Scientist: The target is a DRBM domain-containing protein from Mesangiospermae, possibly a single domain of it: MYKNQLQELAQRSCFSLPLYVCTREGPDHATRFRAAVTFNGETFEGPSSCTTLRQAEHAAAEVALARLSLRGPSTSLATRVLDETGVYKNLLQETAHRAGLKLPAYTTVRSGPGHSPVFASTVELAGMSFPGDPARTKKQAEKNAAMAAWSSLKQSNQSTNPKKSNFAKISSLRGTNP

The starting design is a 76-residue minibinder: GSEEERERRRERLRKKIDEAIEELDRLIEEIKDPRAKAMVAFKVTEGMRDLDYYPLEIMVEEFEELIEETKKIIKQ

Where do they meet?

Colleague: Nothing here is measured; structures and outcomes alike are computed. The binder's second helix lies across a mostly helical target surface, with Glu94, Thr95, Arg98 and Ala99 on one stretch and Trp150, Leu153, Lys154 and Asn157 on another. Its first helix also reaches the target's Arg98, while its third helix and the preceding loop meet the target's Lys163, Lys164 and Phe167.

Scientist: Each step makes a replacement in the best binder so far, the parent sequence. Tell me whether A41N affects binding.

Colleague: It seems to: predicted binding weakens sharply. The binder's Ala41, in the second helix, nestles against the target's Thr95, Arg98 and Ala99. With asparagine, no reliable complex emerges, perhaps because the larger, polar side chain lacks room.

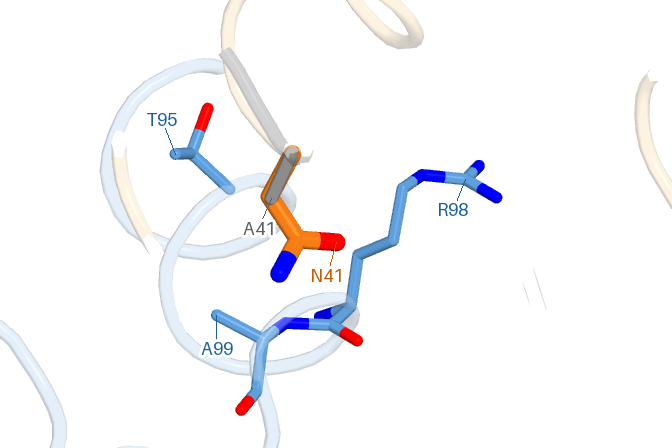
A41N laid onto the parent's pose, with the old side chain gray, the new one orange and target residues Thr95, Arg98 and Ala99 blue. Dashes in these pictures mark polar contacts in a single prediction; the description keeps to bonds found in a majority of the models.

Scientist: Is the F42Y variant a stronger binder than the parent sequence?

Colleague: No, it is predicted to be weaker. The binder's Phe42 rests against the target's Trp150, Leu153, Lys154 and Asn157. Tyrosine keeps those neighbors and adds a hydrogen bond to the Lys154 backbone. But the binder shifts, parting its Met39 from the target's Met128 and its Ile58 from the target's Lys164. Accommodating the hydroxyl may cost more than the bond returns.

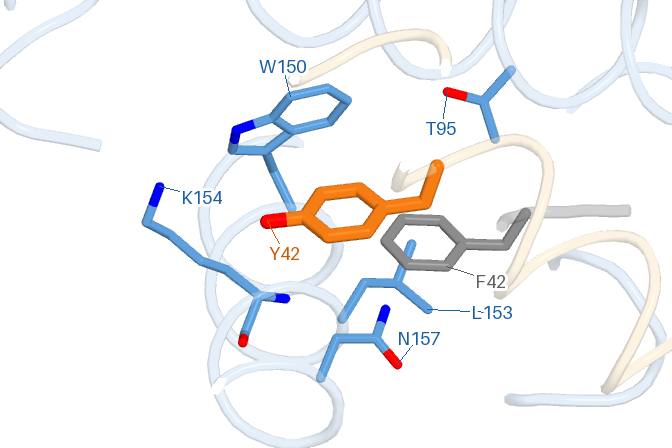
F42Y with target residues Trp150, Leu153, Lys154 and Asn157.

Scientist: How would you describe the impact of A41E on binding?

Colleague: Strongly negative, by prediction. Alanine's fit against the target's Thr95, Arg98 and Ala99 gives way to an uncertain placement of the binder. Glutamate could in principle pair with Arg98, but its length and the cost of burying a charge probably outweigh that attraction.

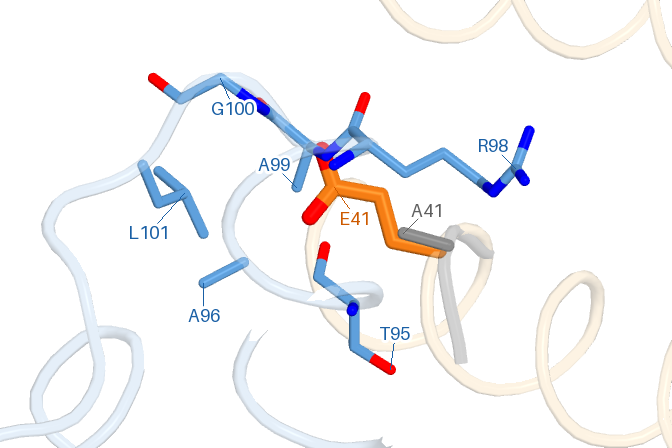
A41E laid onto the parent's pose, near target residues Thr95, Arg98, Ala99 and Leu101.

Scientist: Does A41I weaken or strengthen binding to the target?

Colleague: It greatly weakens predicted binding, leaving no dependable pose. Isoleucine is nonpolar like alanine, so polarity alone cannot explain the trouble here. Its branched bulk likely crowds the target helix where alanine meets Thr95, Arg98 and Ala99.

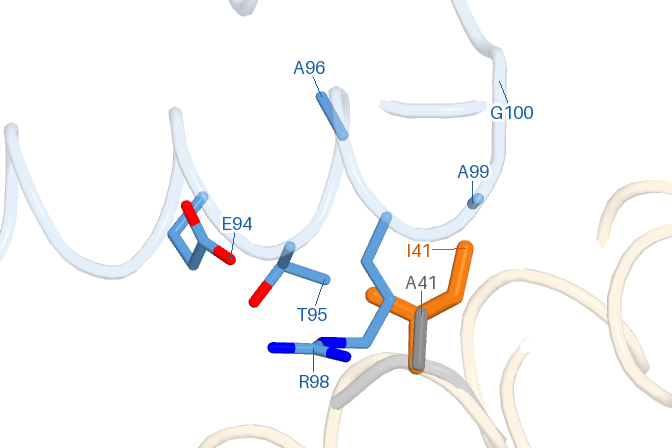
A41I laid onto the parent's pose, near target residues Glu94, Thr95, Arg98 and Ala99.

Scientist: Could K43Y boost the binder's affinity?

Colleague: No, it is expected to reduce it. The binder's Lys43, in the second helix, leans on the target's Asn157. Tyrosine keeps that contact, adds a hydrogen bond there and reaches the target's Pro162. However, the pose moves. Although the binder's Glu46 gains the target's Lys164, its Met39, Phe42 and Tyr54 lose the target's Met128, Asn157 and Lys164, respectively. The local gain seems to compromise the wider fit.

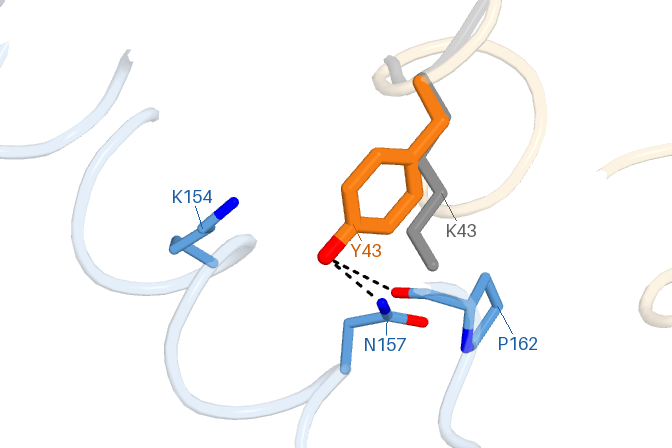
K43Y with the parent laid onto the new pose, showing target residues Lys154, Asn157 and Pro162.

Scientist: Tell me whether K37W affects how the binder holds the target.

Colleague: It seems to: modelled binding falls steeply. The binder's Lys37, early in the second helix, lies against Leu101 in a target loop. Tryptophan yields no trustworthy arrangement, possibly because its rigid rings cannot fit where a flexible chain does.

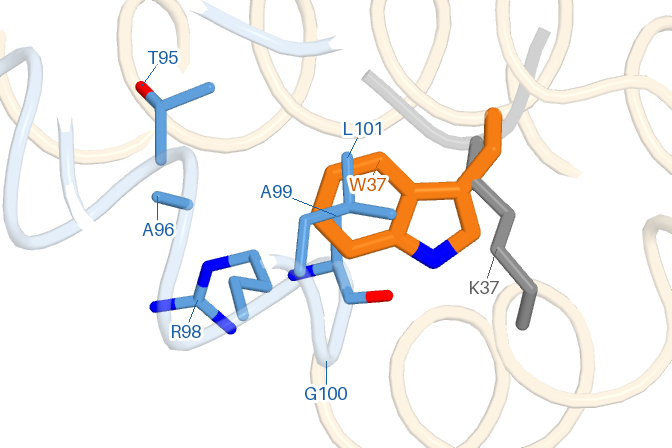
K37W laid onto the parent's pose, near target residues Ala99, Gly100 and Leu101.

Scientist: Is the A41Y variant a stronger binder than the parent sequence?

Colleague: No, it is predicted to be far weaker. An aromatic ring must go where only a methyl group meets the target's Thr95, Arg98 and Ala99, and the binder finds no clear seat. That again suggests too little space.

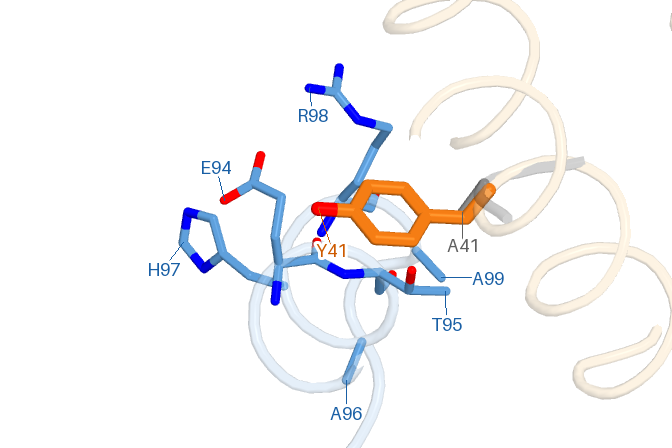
A41Y laid onto the parent's pose, near target residues Thr95, His97, Arg98 and Ala99.

Scientist: How would you describe the impact of A41D?

Colleague: Very negative, the predictions say. Aspartate is shorter than glutamate, yet it too leaves the complex unresolved. It is still larger than alanine, and its carboxylate would presumably have to shed water to sit against the target's Thr95, Arg98 and Ala99.

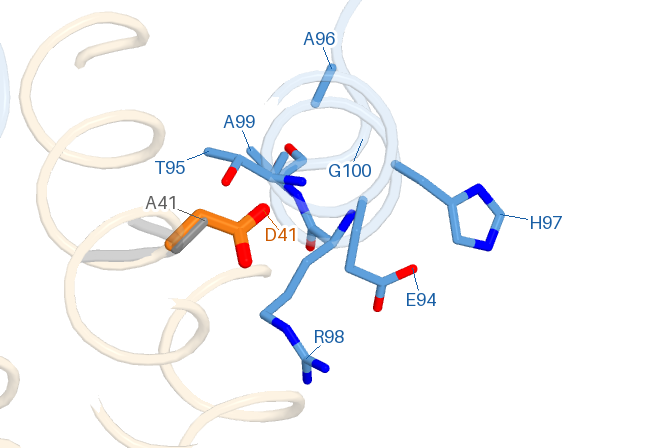
A41D laid onto the parent's pose, near target residues Glu94, Thr95, Arg98 and Ala99.

Scientist: Does M39H weaken or strengthen binding?

Colleague: It weakens computed binding. The binder's Met39, in the second helix, makes nonpolar contact with the target's Met128 and Leu153, whereas histidine only grazes the target's Asn157. The binder's Phe42 and Lys43 also lose Asn157, and its Ile58 loses the target's Lys164. The ring appears to surrender methionine's packing with little in return.

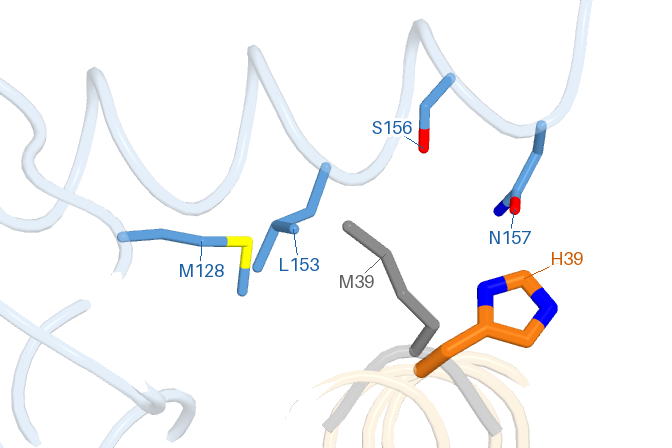
M39H with target residues Met128, Leu153, Ser156 and Asn157.

Scientist: Could T45K boost affinity for the target?

Colleague: No, predicted affinity drops a long way. The binder's Thr45, in the second helix, touches the target's Glu94 and Trp150. Lysine forms a salt bridge with Glu94 but leaves Trp150. Elsewhere, the binder's Arg35 gains a hydrogen bond to the backbone of the target's Gly127, and its Met39 loses the target's Met128. The new polar bonds probably cannot substitute for a compact side chain beside the tryptophan.

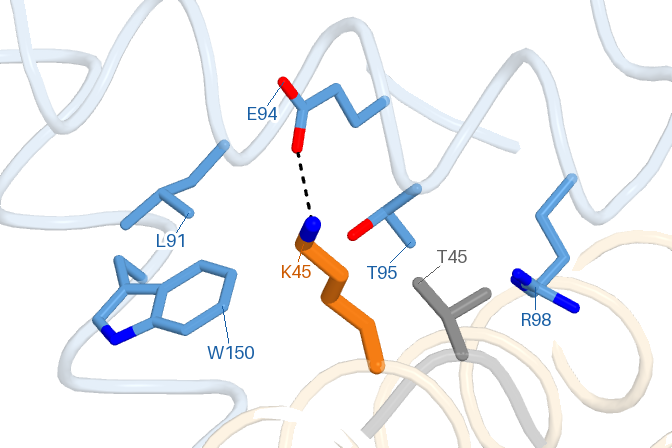
T45K with target residues Glu94, Thr95 and Trp150.

Scientist: Tell me whether K37M affects binding.

Colleague: It seems to: predicted binding weakens. Methionine retains lysine's contact with the target's Leu101 and adds Ala99, but the binder moves, its Met39 slipping off the target's Met128 and its Phe42 off the target's Asn157. Since tryptophan also fares poorly, lysine's charged tip may matter, though no contact shows why.

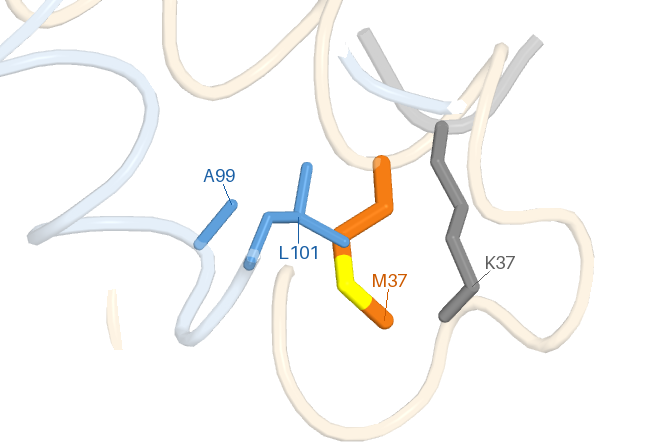
K37M with target residues Ala99 and Leu101.

Scientist: Is the M48K variant a stronger binder than the parent sequence?

Colleague: No, it is predicted to be about equivalent. The binder's Met48, in the second helix, only brushes the target's Arg98. Lysine puts a positive charge near that arginine with no evident penalty, perhaps because water screens the repulsion at the edge of the interface.

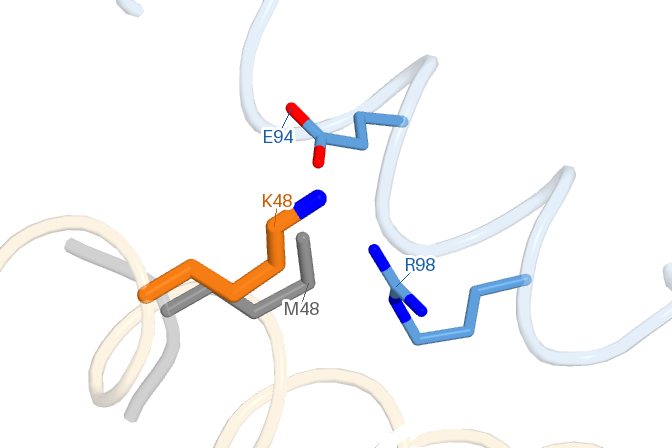
M48K with target residues Glu94 and Arg98.

Scientist: How would you describe the impact of M39N?

Colleague: Negligible, as modelled, so the starting design remains the parent sequence. Asparagine gives up methionine's contacts with the target's Met128 and Leu153, but settles against the target's Asn157 and hydrogen-bonds to it. That bond, which histidine does not make, may compensate for the lost packing.

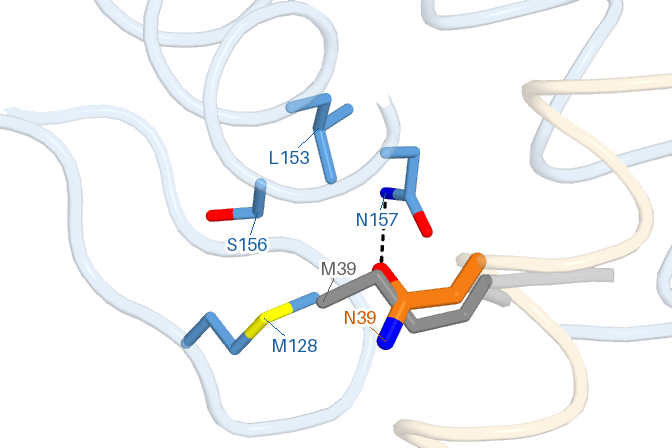
M39N with target residues Met128, Leu153, Ser156 and Asn157.

Scientist: Does E46P weaken or strengthen binding?

Colleague: It weakens predicted binding severely. The binder's Glu46 lies against the target's Trp150 and forms a salt bridge with its Lys154. With proline, no convincing complex appears. It removes the charge and, lacking a backbone amide hydrogen, may also distort the second helix.

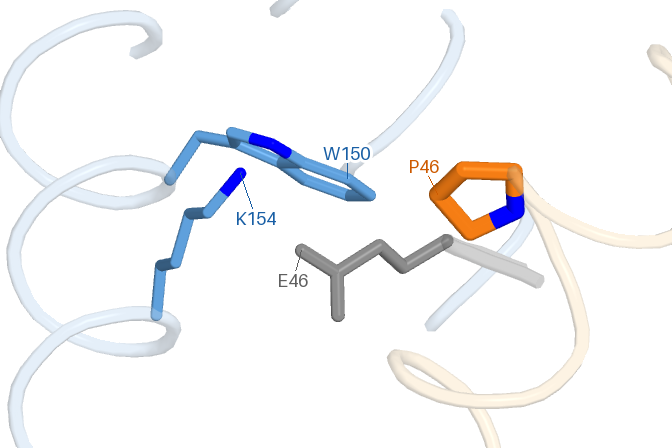
E46P laid onto the parent's pose, near target residues Trp150 and Lys154.

Scientist: Could T45V boost the binder's affinity?

Colleague: Yes, it is predicted to, and T45V enters the parent sequence. Valine preserves threonine's branched shape while exchanging its hydroxyl for a methyl group. It keeps the target's Glu94 and Trp150 and also touches Thr95, suggesting that this spot prefers a compact nonpolar group. The binder's Met39 loses the target's Met128 here too, so that loss alone is unlikely to explain the earlier setbacks.

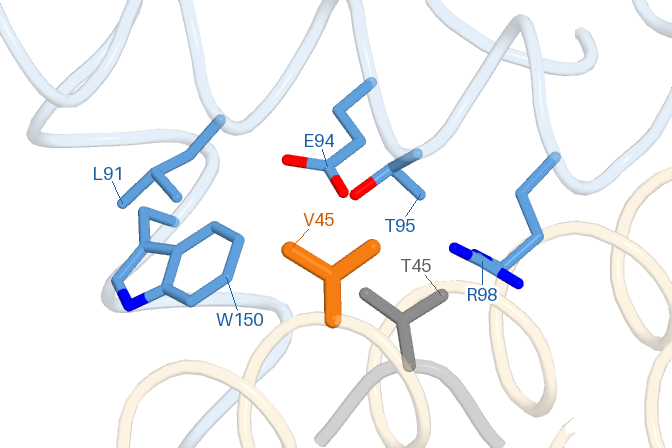
T45V with target residues Glu94, Thr95 and Trp150.

Scientist: Tell me whether E46D affects how this new parent sequence binds.

Colleague: It seems to: predicted binding improves, and the replacement is kept. With Val45 present, the binder's Glu46 forms its salt bridge with the target's Lys154 but no longer rests on Trp150. Aspartate holds the bridge and fits against both residues, while the binder's Met39 regains the target's Met128. Carrying the same charge on a shorter chain plausibly allows a closer fit.

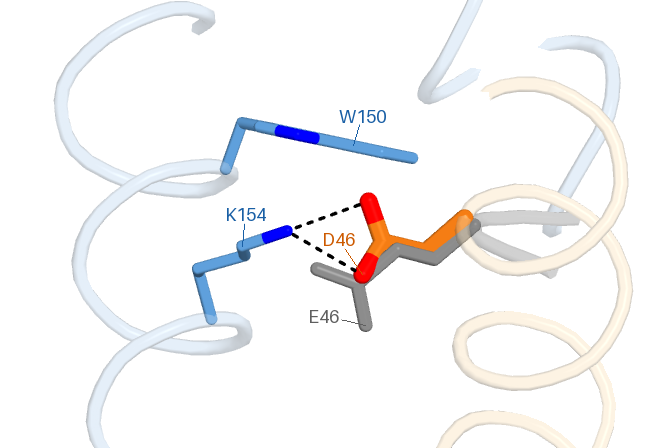
E46D with target residues Trp150 and Lys154.

Scientist: Which design comes out best overall?

Colleague: T45V+E46D, predicted to bind far better than the starting design: GSEEERERRRERLRKKIDEAIEELDRLIEEIKDPRAKAMVAFKVVDGMRDLDYYPLEIMVEEFEELIEETKKIIKQ

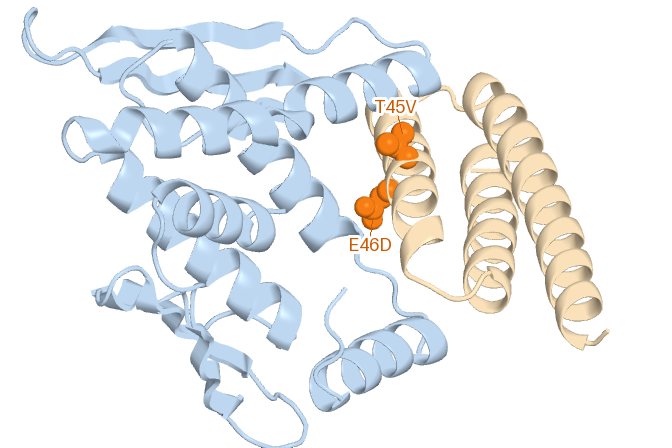
The whole final complex, with the target pale blue, the binder pale orange and the T45V+E46D side chains as orange spheres.

Scientist: So what does this target want from a binder?

Colleague: The predictions favor a closely seated second helix. That means tiny Ala41 against the target's Thr95, Arg98 and Ala99, and Phe42, with no added hydroxyl, against its Trp150 and Leu153. Compact, nonpolar Val45 suits the spot by the target's Glu94 and Trp150, and short, acidic Asp46, tried only alongside Val45, suits its Lys154.

Around that core, the binder's Asp25 pairs with the target's Arg98, its Glu61 with Lys163, and its Asp50 and Glu62 with Lys164, while its Tyr54 and Pro55 cover the target's Phe167. No step tests those positions. Lysine fares best among the residues tried at binder positions 37 and 43. Position 48 tolerates lysine, and position 39 accepts asparagine but suffers with histidine.

The predictions argue against enlarging Ala41, and against tryptophan at 37, lysine at 45 or proline at 46. They also disfavor gaining a hydrogen bond or salt bridge at the expense of the helix's overall fit.